# Following a minibinder against a DUF4145 domain-containing protein

The surface this binder comes to cover is made of helices and adjoining loops, where exposed hydrophobic side chains lie among charged and polar ones. It belongs to the target, a DUF4145 domain-containing protein from Mesorhizobium sp. J8. All structures and outcomes here are computed, so every statement about binding is a prediction from a modeled interface.

Target sequence: MTMRFDSDGRMFSTAIFPAAKIAHEDIPDPARKFLQQAYETLHAPDAAAVMAGSAVDAMLKAHKLVDGSLYSRIDDALKQNLLTDGMAKWAHSVRLGSNRPRHADEKRPHVSADEARQSVEFAEALGNFLFVLTAKIDRGIKAAEEAEKSPAT

Starting minibinder, 68 residues: MSYREMGLPKKLAKKVDKAYEKYAKEGLEAYANAFEDDDNYYANILVKDKDGYFYKVEEIEVKKDELQ

Computed backbone of the complex, before any changes:
Amino acid sequence: MTMRFDSDGRMFSTAIFPAAKIAHEDIPDPARKFLQQAYETLHAPDAAAVMAGSAVDAMLKAHKLVDGSLYSRIDDALKQNLLTDGMAKWAHSVRLGSNRPRHADEKRPHVSADEARQSVEFAEALGNFLFVLTAKIDRGIKAAEEAEKSPAT
Amino acid sequence: MSYREMGLPKKLAKKVDKAYEKYAKEGLEAYANAFEDDDNYYANILVKDKDGYFYKVEEIEVKKDELQ
């Protein structure tokens, strides 16, 4: 990006960010809204991680996985064959939420941009696996059934 | 509605439940997620406004190795 002389960057030199992704419609609320806000807050990594963790929490609750921390509930999802082994391992490598210290005199291990991006990518992948794939399958089955059961149409 | 059945410290669960009650009295739909790091348990408390946007309104913290 090149600024000419003495420009404030108010007009043409402002960095342009890509538009935020759209959370898939098959993901139920409130998980869908949490994921959408995670996309929209990637520029603020701590906030994005909080929204990604809240999306994952809501997704797990939608499958009646309500006991324990987010990570322990993901392990339970694996035991119930709701996830693959690879997805569960991925979940344990990402930050779901913010663990930033609140005291000004402490070292503050902020969520990095890469950590937040990975947390949001995991939340998206979980939503796709738990809700989007199954909804696509259900629509395909219903379309096949309707084609067979309604020959006058 | 209650965190009492989660495998988390009862002190954290009680604080989350009190937060739910506080925001319900104000007519707000509250949500929480619990997570942890090496030192602490956390819960973020979020409320949903009338436009559907979520805000974090509290963060609750309980130390794992000390309750003093």
């Amino acid at each position: 990006m090149t600024m000419r002389f003495d420009s404030d960057g108010r007009m043409f030199s402002t960095a342009i960010f890509p538009a935020a992704k759209i959370a898939h419609e098959d993901i139920p609320d409130p998980a869908r809204k949490f994921l959408q806000q995670a996309y929209e807050t990637l520029h603020a990594p701590d906030a994005a991680a909080v929204m990604a963790g809240s999306a994952v929490d809501a997704m797990l609750k939608a499958h009646k996985l309500v006991d324990g921390s987010l990570y322990s509930r993901i392990d339970d999802a694996l035991k119930q064959n709701l996830l693959t082994d690879g997805m569960a391992k991925w979940a344990h490598s990402v930050r779901l939420g913010s663990n930033r210290p609140r005291h000004a005199d402490e070292k503050r291990p902020h969520v990095s941009a890469d950590e937040a991006r990975q947390s949001v990518e995991f939340a998206e992948a979980l939503g796709n696996f738990l809700f989007v794939l199954t909804a696509k399958i259900d629509r395909g089955i219903k379309a096949a059934e309707e084609a067979e059961k309604s020959p006058a149409t | 509605m209650s965190y009492r059945e989660m495998g988390l410290p009862k002190k954290l669960a009680k604080k989350v439940d009190k937060a739910y009650e506080k925001y319900a009295k104000e007519g707000l739909e509250a949500y929480a997620n619990a997570f942890e790091d090496d030192d602490n348990y956390y819960a973020n408390i979020l409320v949903k406004d009338k436009d559907g946007y979520f805000y974090k309104v509290e963060e609750i913290e309980v130390k794992k190795d000390e309750l003093q």

Each round makes one or more replacements in the reference, meaning the best design so far. The first reference is the starting design, which cannot be placed on the target with confidence. Replacements always refer to the binder, and target residues are identified as such.

1. N33S/F35R, both in the first strand, is computed to be unfavorable. It shortens a polar side chain and trades an aromatic ring for a flexible positive one. Neither design has a reliable position on the target, so contacts cannot explain the difference, and the start remains the reference.

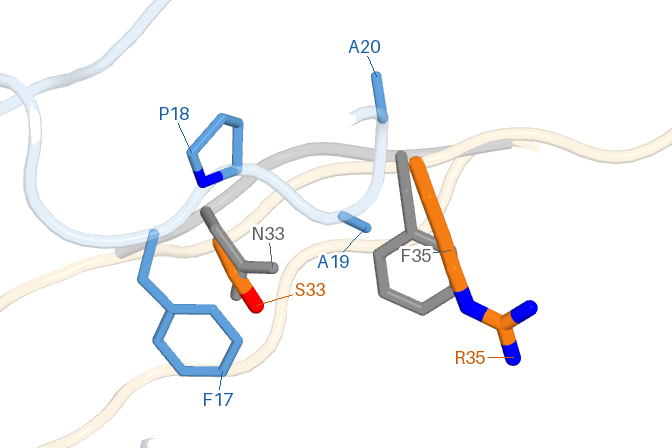
N33S/F35R with target F17, P18, A19 and A20, showing old side chains in gray, new ones in orange and target residues in blue. The close-ups each come from a single predicted structure, whose polar contacts are dashed; the text goes by what most predictions agree on, which may be fewer bonds.

2. N44A/Y53K/F54Y/K56Y scores below the reference. The second strand loses an amide, while the third has its aromatic and positive groups rearranged. The binding geometry stays uncertain, and none of the four replacements can be singled out.

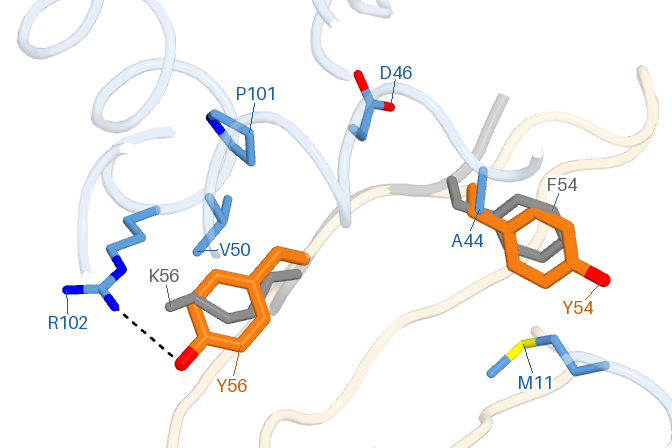
F54Y and K56Y, with target M11, A44, D46, V50, P101 and R102.

3. With Y31R/A34R/Y42V/L46V, predicted binding is reduced. The first strand gains two positive charges, and two larger side chains in the second become valine. Valine generally suits strands, but that preference alone does not make an interface, and no dependable one emerges.

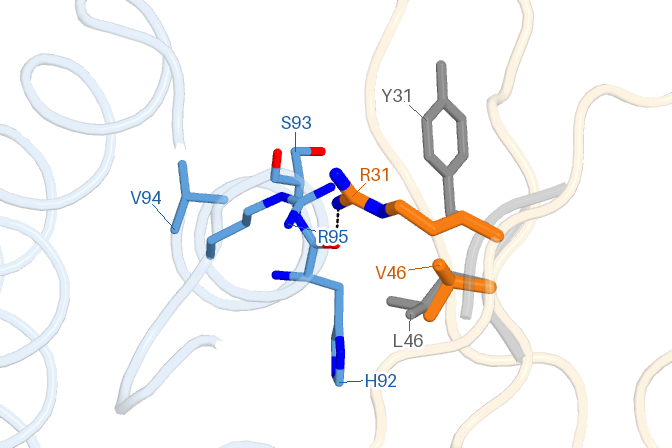
Y31R and L46V, with target H92, S93, V94 and R95.

4. L12I/Y31D is expected to hurt. Isoleucine brings branching close to the backbone of the first helix, and aspartate puts a short acid in place of a broad ring on the first strand. Either could carry a cost, though there is no trustworthy complex in which to check.

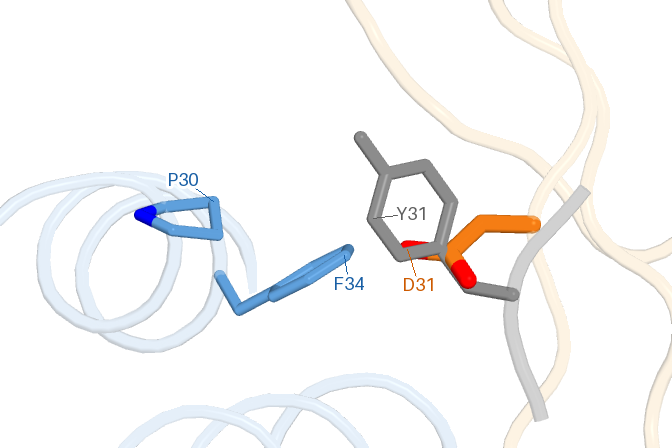
Y31D, with target P30 and F34.

5. Y3F/Y31F/E36Q/F54M scores below the reference. These are fairly conservative changes, removing two hydroxyls, neutralizing an acid and exchanging a ring for a flexible hydrophobic chain. They leave the binder's placement unresolved and are dropped.

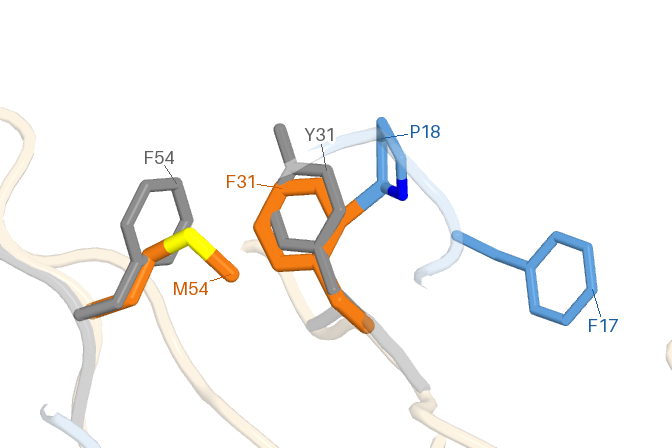
F54M and Y31F, with target F17 and P18.

6. A34I is computed to be unfavorable. As a lone replacement, it shows that the starting sequence does better with a methyl group than a bulky branched side chain at this first-strand position. No reliable contacts are available to say why.

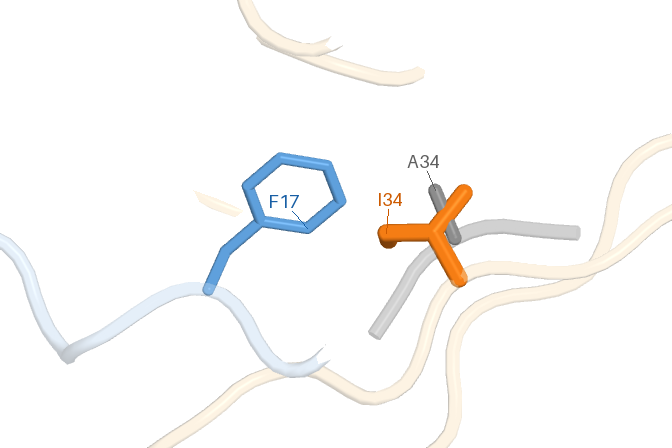
A34I, with target F17.

7. For N33H/Y53H, predicted binding is reduced. Histidine adds a polar ring to the first strand and replaces a larger ring in the third. The binder still finds no convincing site, leaving the cause open.

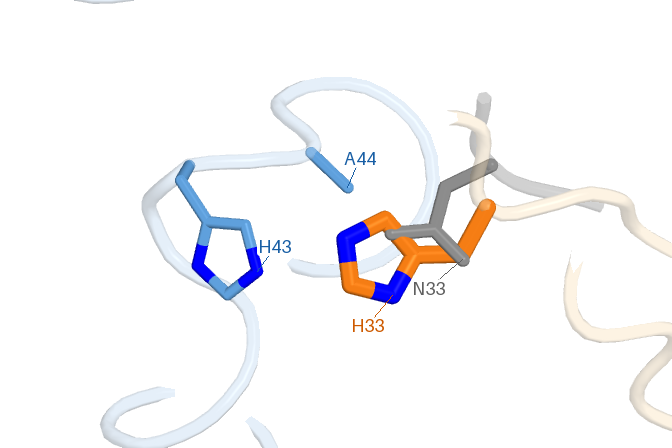
N33H, with target H43 and A44.

8. N33I is expected to hurt. A hydrogen-bonding amide on the first strand becomes a hydrophobic group, without giving the binder a defined place on the target. The starting design is still the reference.

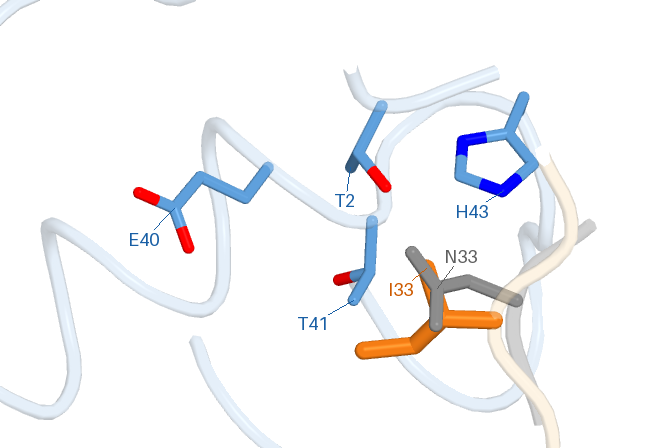
N33I, with target T2, E40, T41 and H43.

9. With M6E/F35Y, predicted binding is improved, and this design becomes the reference. The binder now takes up a credible position, with Y35 on the first strand resting against target G97 and S98. E6, in the loop near the N-terminus, lies close to target D67. Two neighboring acids would ordinarily repel, so that contact does not explain the gain, and this round cannot divide the credit between the replacements.

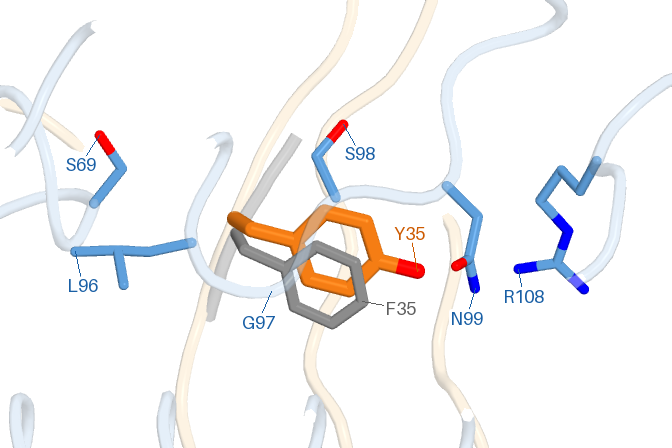
F35Y, with target S69, L96, G97, S98, N99 and R108.

10. R4Y scores below the new reference and is not kept. R4, in the same loop as E6, lies against target D67, whereas the tyrosine variant can no longer be placed reliably. A positive side chain plausibly suits that acid better than a neutral ring does, and it may also offset the nearby charge of E6.

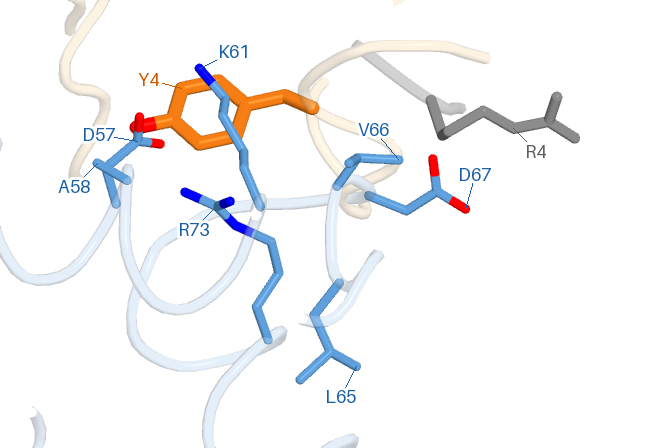
R4Y, with target residues including K61, V66, D67 and R73.

11. E6M/L28D/A32V/Y35F is computed to be strongly unfavorable. It undoes both replacements of round 9, and the defined interface disappears. In the reference, the backbone of A32 on the first strand hydrogen-bonds to target K61, an arrangement that a bulkier valine might disturb. Loop residue L28 has no consistent target contact, so any effect there may be indirect. The loss cannot be assigned to one change, and all four are discarded.

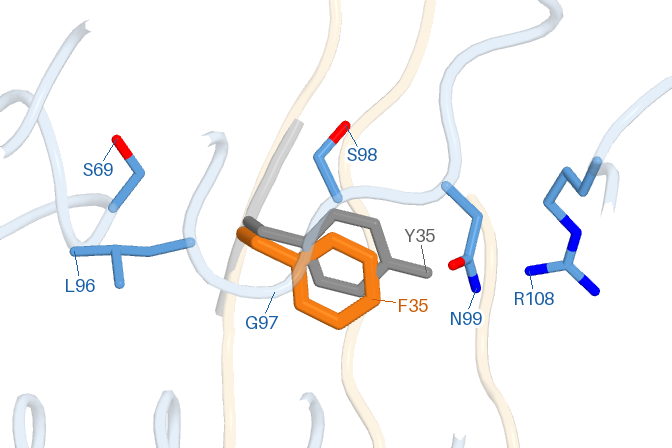
Y35F, with target residues including G97, S98 and N99.

12. S2K/Y35F/K48E/F54W is expected to help, and all four replacements are carried forward. On the second strand, K48 has no lasting partner, while E48 forms a salt bridge with target K33. On the third, F54 touches target K33, F34, Q37 and M51; the larger W54 lies against target K33 and F34 and keeps the backbone hydrogen bond to target Q37. F35 now meets target N99, showing that an interface can form without the tyrosine hydroxyl. S2 only grazes target V66, and K2 has no regular contact. Elsewhere, Y3 gains contact with target P30 and a backbone hydrogen bond to target K61, E5 pairs with target R73, and N33 loses its hydrogen bond to target S54. Better charge matching is a reasonable explanation, although no replacement is isolated.

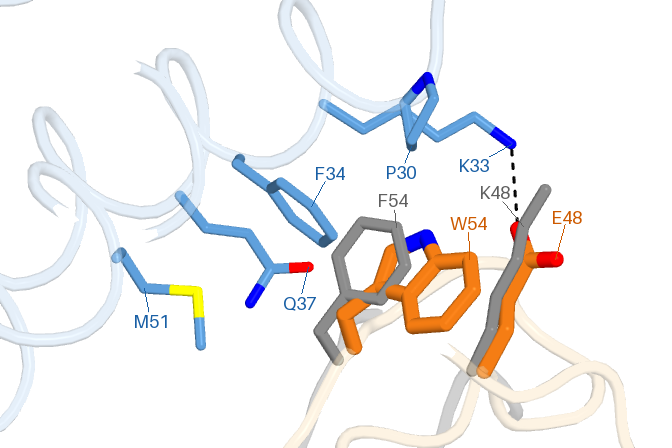
F54W and K48E, with target P30, K33, F34, Q37 and M51.

13. E59P scores above the reference and takes its place. E59, on the third strand, lies against target R102, whereas proline makes no persistent target contact. W54 shifts, gaining target M51 and losing target K33, and E36 stops resting on target S69. Proline lacks a backbone NH and usually fits strands poorly, so the gain is surprising. A small repositioning of the binder may be responsible, but the contacts give no clear answer.

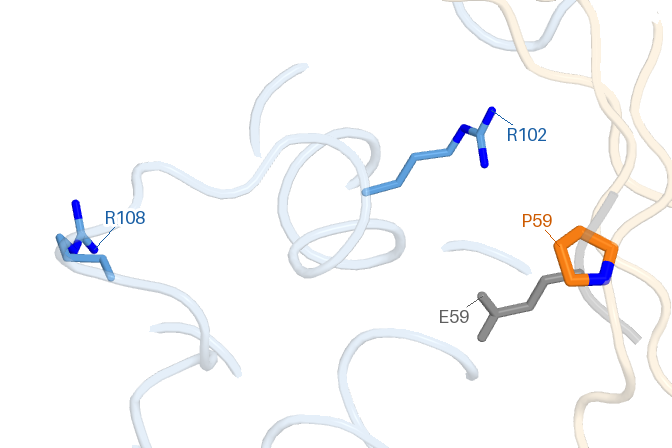
E59P, with target R102 and R108.

14. With N33I on this background, predicted binding is sharply reduced. N33 sits against target D57, and the isoleucine variant has no dependable binding geometry. It is tempting to blame a hydrophobic group beside an acid, but no reliable model of the variant supports that reading. The reference keeps N33 and P59.

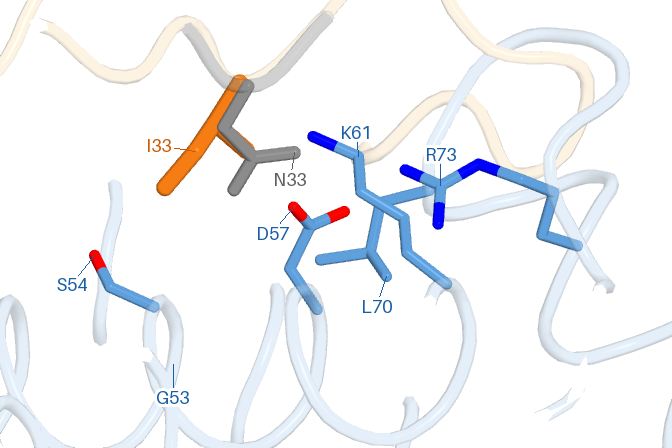
N33I, with target G53, S54, D57, K61, L70 and R73.

15. N33I/P59E is computed to be favorable and gives the new reference. I33 keeps the contact that asparagine makes with target D57 and also reaches target S54. Unlike proline, E59 lies along target R102 and H103 and hydrogen-bonds to the backbone of the latter. E36 regains target S69, while L46 loses target M51. This design differs from the round 14 variant only at position 59, so the value of I33 depends on a residue in another strand. Perhaps glutamate's hold on the target loop steadies an arrangement in which isoleucine fits. E59 is not sufficient, however, since it is also present in round 8; some of the replacements adopted since then appear to matter too.

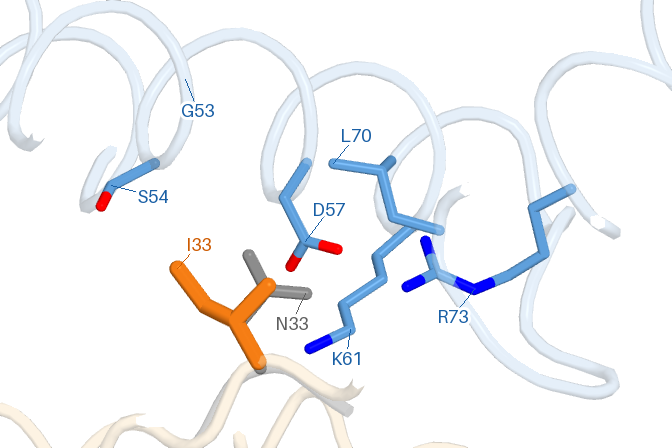
N33I, with target residues including S54, D57 and L70.

16. E6Y/A34V scores far below the reference, which stands. Both original residues make backbone-to-backbone hydrogen bonds, E6 with target V66 and G68 and A34 with target L70. They also fit against target V66 and S69, respectively. The variant loses its well-defined placement. Such bonds require the chains to approach closely, so bulkier side chains may get in the way. That would agree with A34I in round 6, although either replacement could cause the loss here.

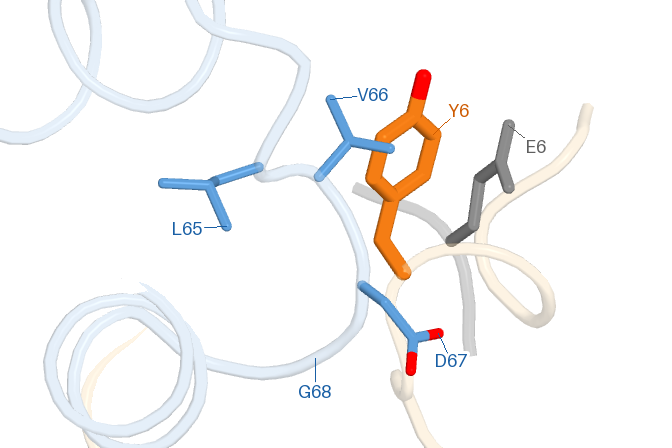
E6Y, with target L65, V66, D67 and G68.

17. Y3Q/Y53T is expected to hurt badly and is not adopted. In the reference, loop residue Y3 rests on target P30 while its backbone bonds to target K61, and Y53 on the third strand lies against target Q37. Without the two rings, the binder's position becomes uncertain. Aromatic faces pack well on prolines and flat amides, so lost packing is a likely cause, though the share of each tyrosine is unknown.

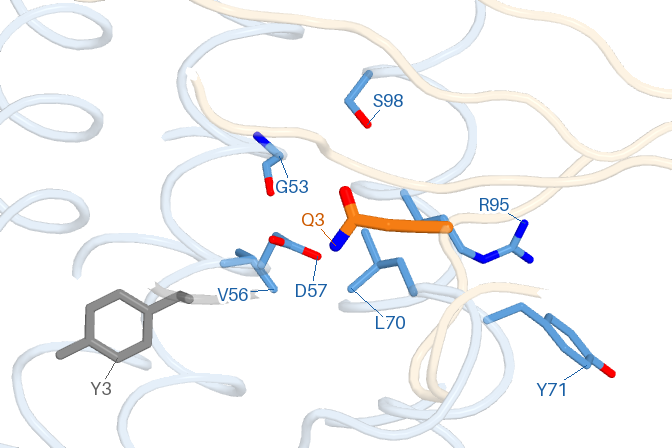
Y3Q, with target residues including D57, L70, Y71 and R95.

The best design overall is the one from round 15, which carries S2K/M6E/N33I/K48E/F54W relative to the start. Its predicted binding is greatly improved, and its interface is modeled with confidence.

Final sequence: MKYREEGLPKKLAKKVDKAYEKYAKEGLEAYAIAFEDDDNYYANILVEDKDGYWYKVEEIEVKKDELQ

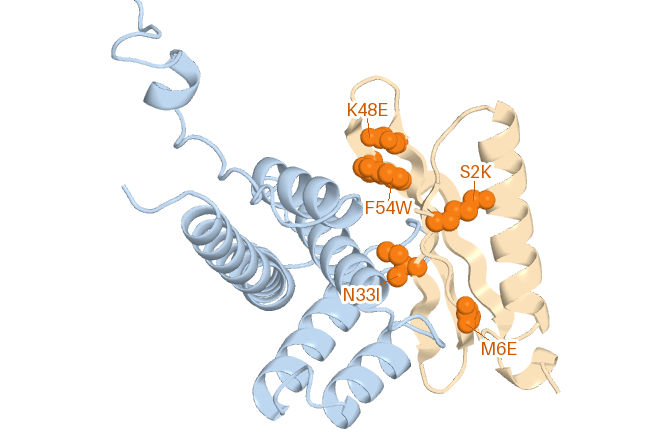
The whole final complex, with the target in pale blue, the binder in pale orange and side chains that differ from the start as orange spheres.

## What this target wants from a binder

The predictions favor a first strand that lies close against the target. Binder Y31 sits among target P30, F34, D57, A58 and K61 and hydrogen-bonds to the last three, a setting suited to a ring with a polar tip, though it is never replaced alone. Small alanines at binder positions 32 and 34 make backbone bonds to target K61 and L70. Binder F35 lies against target R95 and N99, and the polar E36 bonds to target S69. Isoleucine at binder position 33 is favored only in the later background with E59, which reaches target R102 and H103.

Around that strand, the models favor hydrophobic packing and matched charges. Binder L46 and W54 cover target F34, with W54 also reaching target M51, while tyrosines at binder positions 3 and 53 meet target P30 and Q37. Binder E48 pairs with target K33, and binder E5 with target K61 and R73. The backbone of binder E6 secures the target loop at V66 and G68. Much of this support comes from modeled contacts and grouped replacements, so individual contributions remain uncertain.

The predictions disfavor removing both binder Y3 and Y53, exchanging R4 for tyrosine, adding bulk at positions 6 and 34 together, and combining I33 with P59. As position 33 shows, a side chain is best judged together with the rest of the interface.